# Nanobody variants against DsrD

The surface of bacterial DsrD covered by this nanobody (VHH) consisted of a helix near the N terminus, the lysine-rich loop after it, part of a second helix and a loop near the C terminus. It mixed aliphatic side chains with glutamates and lysines.

Target sequence: MGTPTVDQVAEAMLELVTVTKGKKNLKAPDLKKAMFEKFGEENIDKKMCKLAIRQLIDGGQCIYSYFGGSYITLPPEEGEEG

Starting nanobody: QLQLVESGGGLVQAGGSLRLSCTASGSIFIAGWFRQGPGKEREFVASISWIASFTYYADSVKGRFTISRDNAKNTLYLQMNSLKSEDTAVYYCAAKARYSRPGRYLHWGKGTRVTVSS

Predicted starting complex, target first:
Amino acid sequence: MGTPTVDQVAEAMLELVTVTKGKKNLKAPDLKKAMFEKFGEENIDKKMCKLAIRQLIDGGQCIYSYFGGSYITLPPEEGEEG
Amino acid sequence: QLQLVESGGGLVQAGGSLRLSCTASGSIFIAGWFRQGPGKEREFVASISWIASFTYYADSVKGRFTISRDNAKNTLYLQMNSLKSEDTAVYYCAAKARYSRPGRYLHWGKGTRVTVSS
């Protein structure tokens, strides 16, 4: 796998947050570690991961958990039951 | 809108192997397999994220089943090895569409039957 773009890293993070919802609580370090494992440490760095997380939060695709502020998860959906 | 068509089900002896396929009509964000055995509720089997290929498995199939996908064919697979009678079920393909509305509900296929004989 070559060097990803920030958009590609953000999409992978969103996929991970989505597939783990309800199973694991993910913090920013967890997402970063998963991206290093997936893309290879030589292909991405912490700056790319920080930008990807910021993109997801600023774009409304993810939110910080209101229970601790340290977990990154999906926003509530219309029609979803809590 | 997102349409999912399963294939590959059938009758197989215990200890045998079977590969299920699911072809999608549109862009996938996350896909997976569920199954419903006789007299049982539908249960999660496996899921895969489409771009990064993060995988998750139910404990009951871990080590025996492998989920994968082929992006070029827009197709999801489930390789089932070391099959047991308890794996007998209708297997359903399910997926969340990419870039649909903020909602993330699952689209379902019609299912393919797998029968594992002793």

All structures and binding effects described here were computed, not measured. Each mutant was compared with the parent sequence, meaning the best design up to that point. Swaps were always in the nanobody, and numbering runs sequentially along each chain rather than by an antibody scheme.

## Mutant 1: Phe29 to Leu, Ile30 to Val, Ala52 to Gly, Phe54 to Tyr

These swaps trimmed three side chains and added a hydroxyl to a fourth. The starting nanobody could not be placed reliably on DsrD, so the old contacts were unknown. The mutant ranked lower. Its placement was also uncertain, leaving no structural explanation.

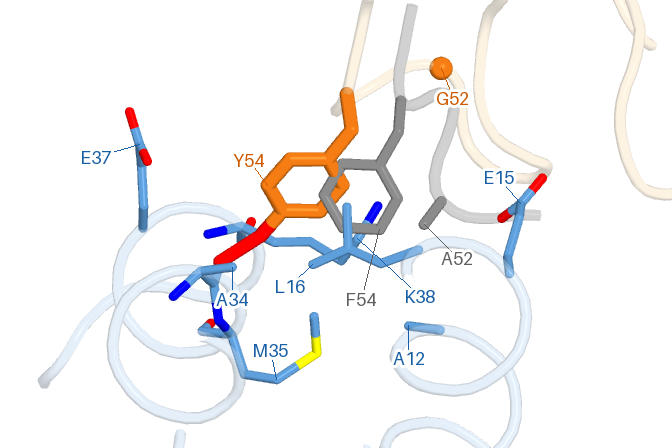
Phe54 to Tyr and Ala52 to Gly, with old side chains in gray, new ones in orange and target residues, including Glu15, Met35 and Lys38, in blue. Only one of the repeated predictions is pictured each time, with dashes for its possible hydrogen bonds; the description keeps to bonds found in a majority of the models.

## Mutant 2: Phe29 to Leu, Ile51 to Ser, Arg104 to Asn

An aromatic ring, a branched hydrophobic group and a positive charge were replaced, all without known partners. This combination underperformed in silico. No dependable binding mode emerged, and no single swap could be blamed.

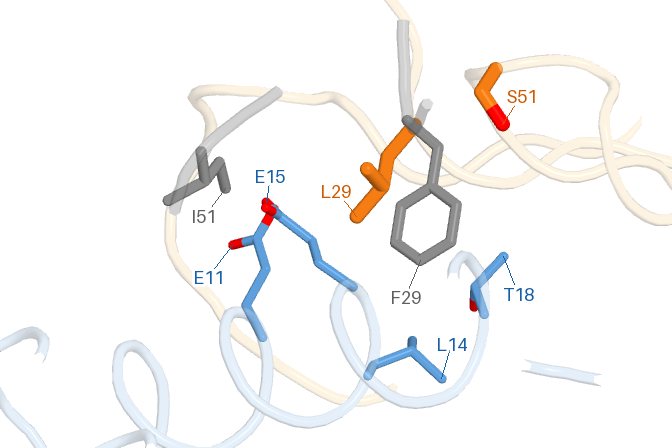
Phe29 to Leu and Ile51 to Ser, with target Glu11, Leu14, Glu15 and Thr18.

## Mutant 3: Ser49 to Ile

Ser49, its contacts likewise undefined, became a bulkier isoleucine. By the score, the result was inferior. The complex stayed unresolved, so a shortage of room was only a possible cause.

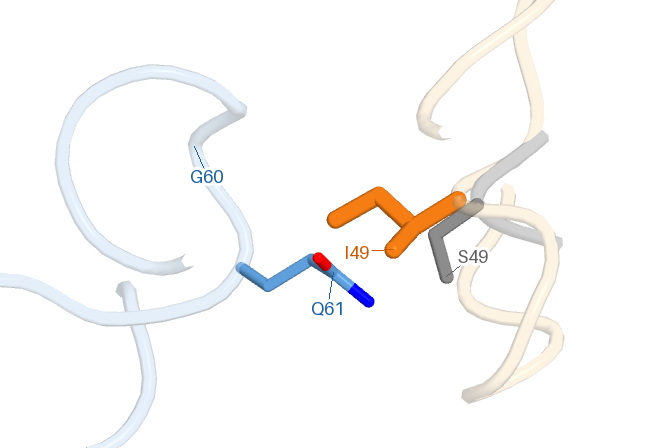
Ser49 to Ile, with the old binder overlaid on the new pose and target Gly60 and Gln61 drawn.

## Mutant 4: Ile30 to Val

Ile30, which had no assignable contacts, was shortened by one carbon. The mutant ranked higher and became the parent sequence. The nanobody now took a defined position, with Val30 against target Thr18. The smaller branched side chain probably fitted the helix more easily, a benefit not apparent among the other swaps of mutant 1.

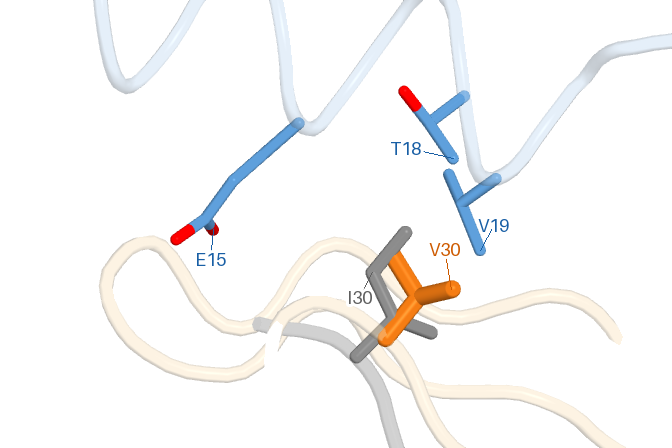
Ile30 to Val, with target Glu15, Thr18 and Val19.

## Mutant 5: Ser49 to Gly

Ser49 lay against target Glu15 and hydrogen-bonded to it. Swapping it for glycine gave a design that was superior by the score, and Gly49 was kept.

Gly49 only grazed target Glu15 and Val19, but the backbones of nanobody Trp50 and Ser53 gained hydrogen bonds to Glu15, and nanobody Ile51 met target Glu11. Removing the side chain may have let the loop close around the glutamate, whose carboxylate is a natural partner for backbone NH groups.

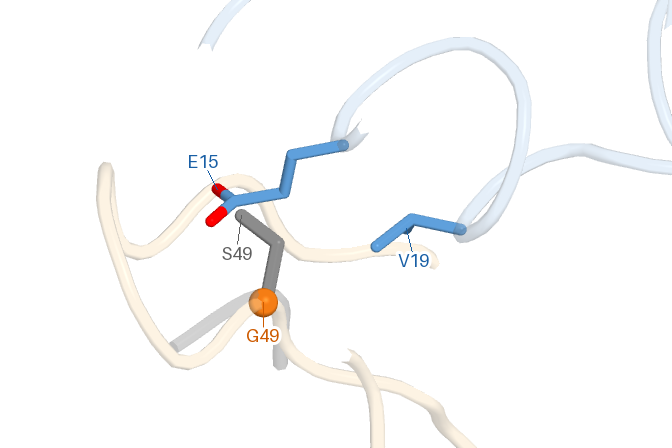
Ser49 to Gly, with target Glu15 and Val19.

## Mutant 6: Phe29 to Ile

Isoleucine replaced Phe29, whose ring lay across target Leu14, Glu15 and Thr18. The ranking fell far lower. The model no longer settled on a binding mode, suggesting that a short, branched side chain could not cover the helix as the flat ring had.

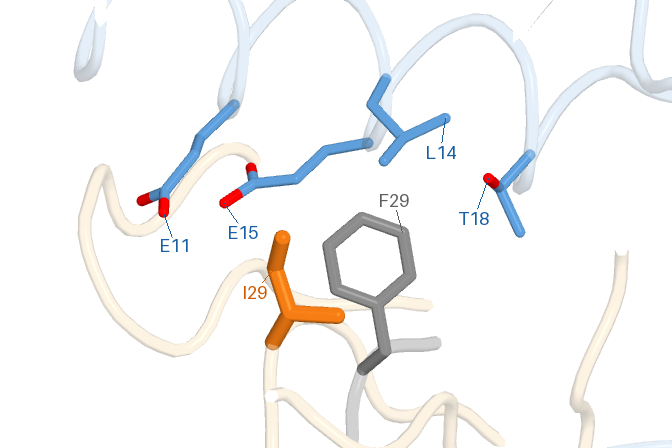
Phe29 to Ile, with target Leu14, Glu15 and Thr18.

## Mutant 7: Trp50 to Tyr, Ala52 to Gly, Tyr56 to His, Tyr105 to Ala

Trp50 and Ala52 made backbone hydrogen bonds to target Glu15, and Ala52 also bonded to and touched target Lys38. Tyr56 rested on target Thr20 and Lys23, while Tyr105 skimmed target Glu77 and Glu81. With all four made smaller, the design underperformed badly in silico. Its placement became unreliable, and the effects of the swaps could not be separated.

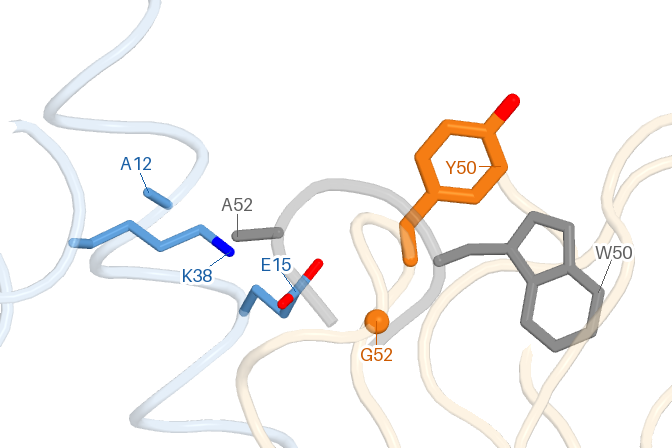
Trp50 to Tyr and Ala52 to Gly, overlaid on the earlier pose, with target Ala12, Glu15 and Lys38.

## Mutant 8: Ser53 to Gly, Tyr56 to Trp, Gly103 to Asp

Ser53 bonded through its backbone to target Glu15, Tyr56 touched target Thr20 and Lys23, and Gly103 brushed target Leu74 and Glu77. The mutant outperformed the parent sequence in silico, and all three swaps were carried forward.

Gly53 kept the backbone bond, Trp56 additionally reached target Lys24, and Asp103 had no consistent partner. Nanobody Arg104 gained a hydrogen bond to the backbone of target Pro76, while nanobody Ser47 lost one to that of target Val19. An easier turn at glycine or the broader ring may have helped, but neither was tested alone.

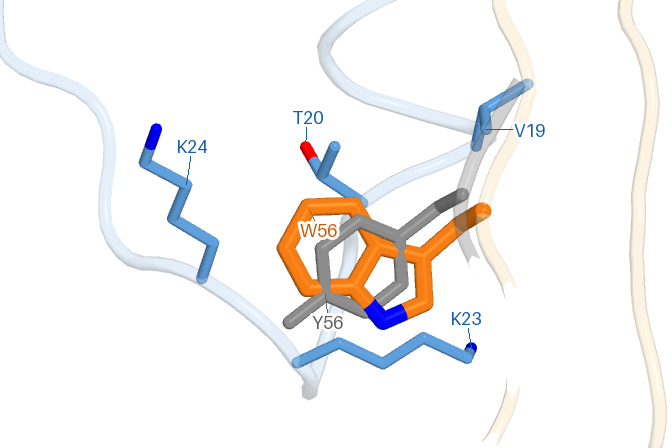
Tyr56 to Trp, with target Thr20, Lys23 and Lys24.

## Mutant 9: Ala52 to Leu, Gly53 to Asp, Phe54 to Val, Thr55 to Lys

Nanobody residues 52 to 54 all made backbone bonds to target Glu15. Ala52 also touched target Ala12 and Lys38, Phe54 nestled among target Glu15, Leu16, Ala34, Met35 and Lys38, and Thr55 grazed target Val19. The rewritten loop was far inferior by the score.

Leu52 spread over more of the target, and nanobody residues 29, 30 and 51 added contacts. However, Asp53 and Val54 lost their bonds to Glu15, Val54 reached only target Leu16 and Val19, and Lys55 found no lasting partner. The added packing apparently could not replace the hydrogen bonds and the ring.

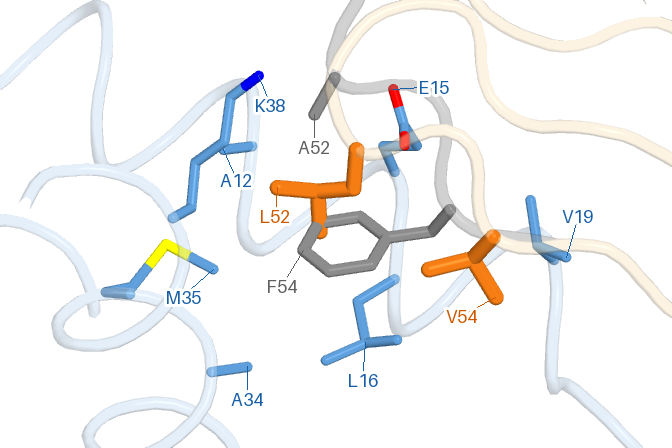
Phe54 to Val and Ala52 to Leu, with target Ala12, Glu15, Leu16, Met35 and Lys38.

## Mutant 10: Phe54 to Gly

This swap removed only the side chain that bridged target Leu16 on one helix and Ala34, Met35 and Lys38 on the other. The mutant ranked far lower. It lacked a trustworthy pose, consistent with the ring serving as a hydrophobic anchor.

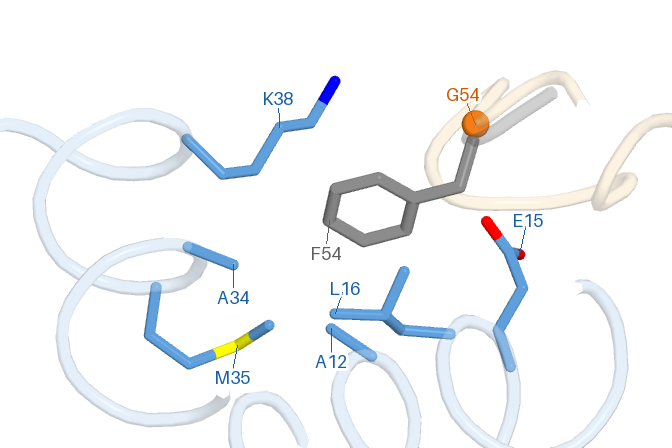
Phe54 to Gly, overlaid on the earlier pose, with target Leu16, Ala34, Met35 and Lys38.

## Mutant 11: Phe29 to Leu, Val30 to Ile, Arg104 to Phe

Phe29 and Val30 together covered target Leu14, Glu15, Thr18 and Val19, while Arg104 bonded to target Pro76 and leaned on Glu77. In silico, the mutant underperformed by a wide margin. No contacts could be assigned. Mutants 4 and 6 cast suspicion on positions 30 and 29, although Phe104 may have contributed.

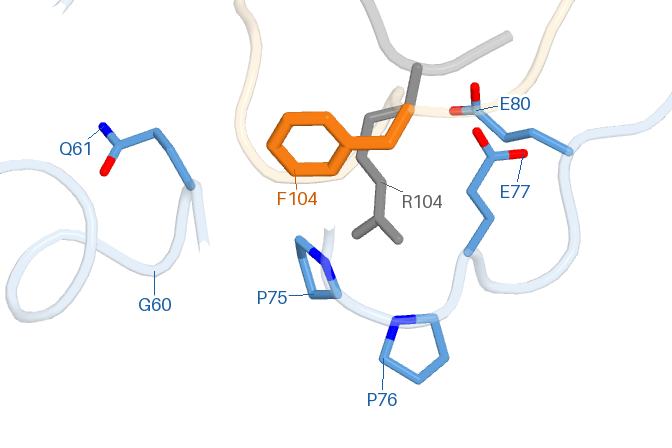
Arg104 to Phe, with target Pro75, Pro76, Glu77 and Glu80.

## Mutant 12: Arg104 to His

Histidine replaced the arginine that reached target Pro76 and Glu77. The ranking was essentially unchanged. His104 lost the hydrogen bond and only brushed Glu77, so these contacts probably mattered little. The parent sequence kept Arg104.

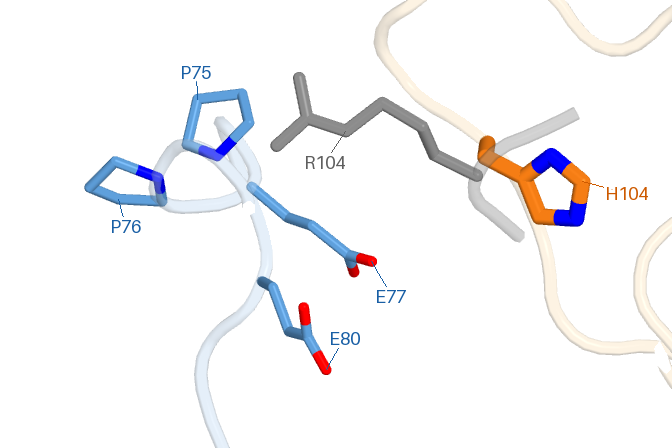
Arg104 to His, with target Pro76 and Glu77.

## Mutant 13: Ser47 to Lys, Ala52 to Asp, Phe54 to Trp

Ser47 lightly touched target Val19, Ala52 sat by target Ala12, Glu15 and Lys38, and Phe54 spanned both helices. Enlarging all three proved far inferior by the score. The nanobody had no clear placement. Crowding or repulsion from Glu15 was plausible, but no swap was isolated.

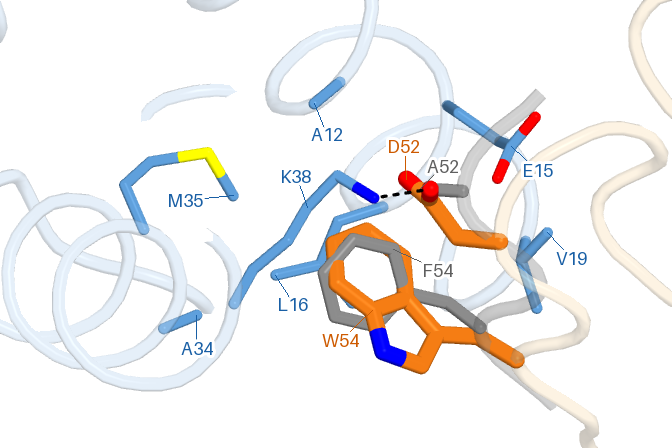
Phe54 to Trp and Ala52 to Asp, with target Ala12, Glu15, Met35 and Lys38.

## Mutant 14: Arg101 to Gln

Arg101, which made no persistent contact with DsrD, became a neutral glutamine. The mutant ranked about level and was not adopted. Gln101 was equally unengaged, and nanobody Arg104 lost its bond to target Pro76, again suggesting that this bond was dispensable.

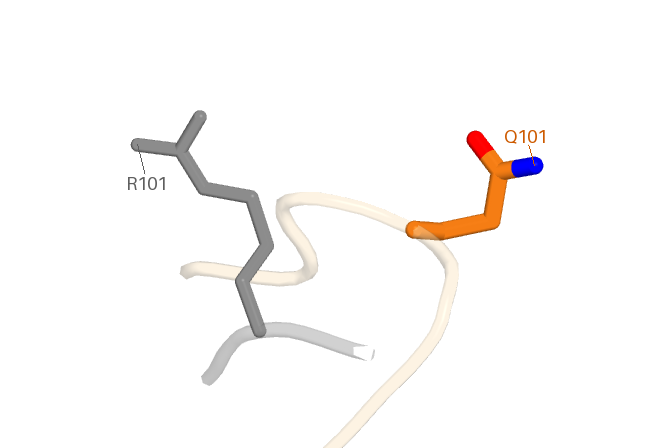
Arg101 to Gln, with the old binder overlaid on the new pose and no target residue near enough to draw.

## Mutant 15: Gly49 to Lys

Gly49, in slight contact with target Glu15 and Val19, received a long, positively charged side chain. This design ranked far below the parent sequence. The defined pose vanished, despite the chance of pairing with the glutamate. Together with the serine and isoleucine results, this pointed to a site with very little room.

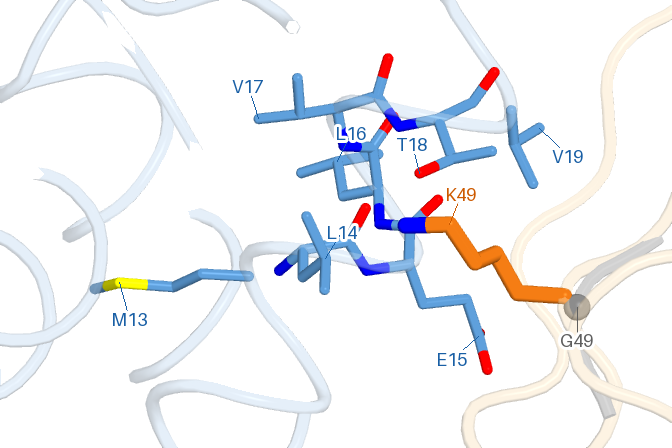
Gly49 to Lys, overlaid on the earlier pose, with target residues Met13 through Val19.

## Mutant 16: Phe29 to Tyr

A hydroxyl was added to the ring lying on target Leu14, Glu15 and Thr18. The mutant heavily underperformed in silico.

Tyr29 still touched Leu14 and Thr18 and now hydrogen-bonded to the Glu15 backbone. Nanobody Ser47 bonded to target Val19, and nanobody Phe54 reached target Ala12. These gains did not explain the drop, though burying a polar hydroxyl may have cost more than its bond returned.

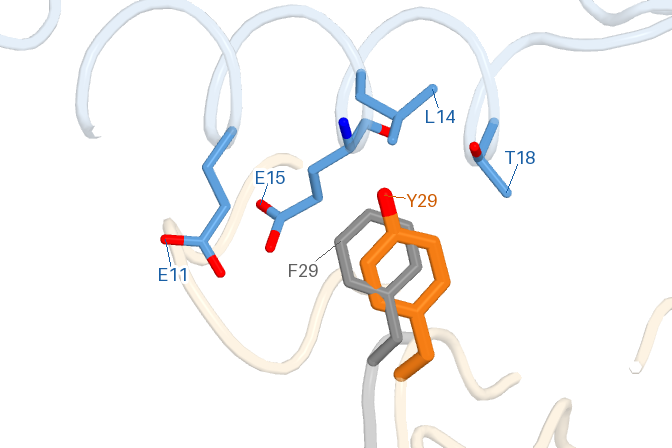
Phe29 to Tyr, with target Leu14, Glu15 and Thr18.

## Mutant 17: Ala52 to Asp

Ala52, here swapped alone, touched target Ala12 and Lys38 and made backbone bonds to Glu15 and Lys38. By the score, aspartate was far inferior. No reliable complex was predicted. A carboxylate here would probably repel Glu15 despite the nearby lysine, and this swap could have sufficed to cause the drop in mutant 13.

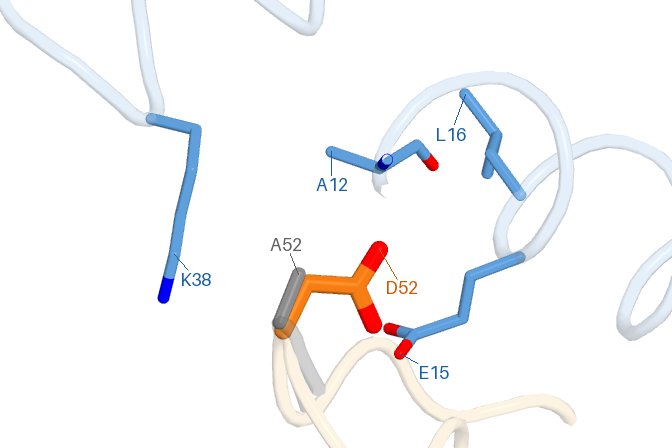
Ala52 to Asp, overlaid on the earlier pose, with target Ala12, Glu15 and Lys38.

## Mutant 18: Trp56 to Tyr, Lys96 to Ile, Asp103 to Gly, Leu106 to Glu

Trp56 rested on target Thr20, Lys23 and Lys24, and Lys96 skimmed target Thr18, Leu74 and Glu77. Asp103 and Leu106 had no regular partners. The mutant ranked higher and became the parent sequence.

Tyr56 held the same contacts as tryptophan, Ile96 grazed Thr18, Gly103 brushed target Lys21, Leu74 and Glu77, and Glu106 stayed unengaged. Nanobody Pro102 met target Leu74, Ser47 regained its bond to target Val19, and Phe54 traded packing against target Glu15 for Ala12. Arg104 lost its bond to target Pro76. Removing the charges at 96 and 103 may have helped their loop settle beside hydrophobic Leu74, but no swap could be credited individually.

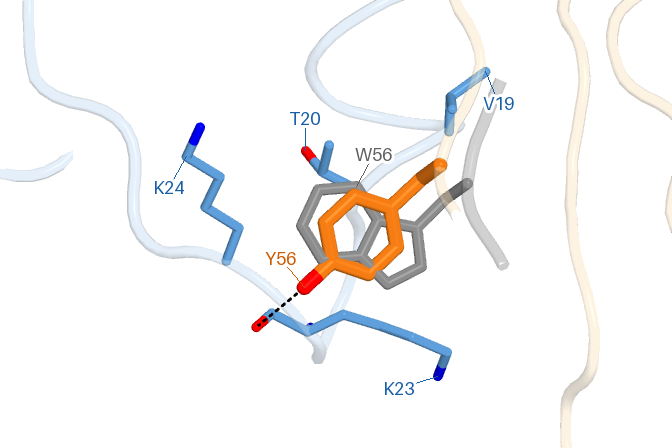
Trp56 to Tyr, with target Thr20, Lys23 and Lys24.

## Mutant 19: Glu106 to Leu

Glu106, which had no stable target contact, was returned to leucine. The two designs were comparable by the score, and Glu106 stayed. Leu106 did not engage DsrD either, so this position probably contributed little to mutant 18.

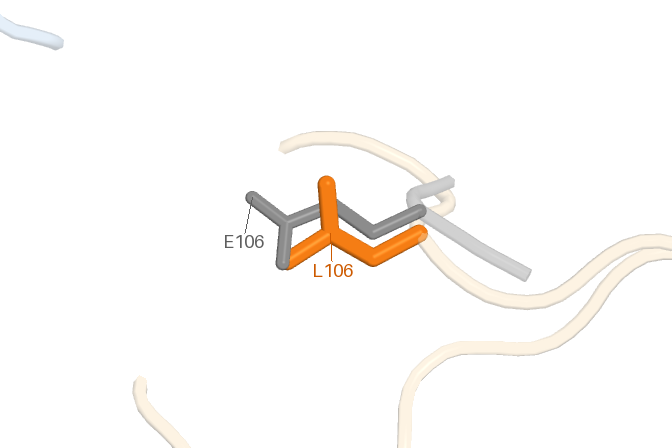
Glu106 to Leu, with no target residue close enough to show.

## The best design and what the predictions favored

Mutant 18 was the best overall, ranking far higher than the start with a confidently predicted interface. It retained Ile30 to Val, Ser49 to Gly, Ser53 to Gly, Lys96 to Ile and Leu106 to Glu.

Final nanobody: QLQLVESGGGLVQAGGSLRLSCTASGSIFVAGWFRQGPGKEREFVASIGWIAGFTYYADSVKGRFTISRDNAKNTLYLQMNSLKSEDTAVYYCAAIARYSRPGRYEHWGKGTRVTVSS

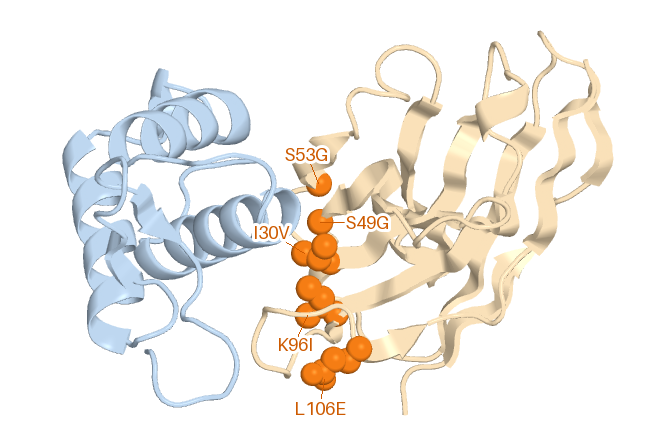
The final complex, with DsrD pale blue, the nanobody pale orange and side chains that differ from the start as orange spheres.

The predictions favored a binder that held target Glu15 with backbone hydrogen bonds from residues 50 to 54. Small residues suited this loop: glycine at 49, alanine at 52 and, less certainly, glycine at 53. Hydrophobic side chains flanked it, with nanobody Phe29 on target Leu14 and Thr18, a compact Val30 on target Thr18 and Val19, and Phe54 between the helices. Either tyrosine or tryptophan at 56 covered the target's lysine-rich loop. Nanobody positions 101, 104 and 106 tolerated the single swaps tried, even though Arg104 formed a salt bridge with target Glu77 in the final model.

The computed rankings argued against bulk at 49, aspartate at 52, loss of the ring at 54 and even close substitutes for Phe29. Extra contacts did not compensate for disturbing this core.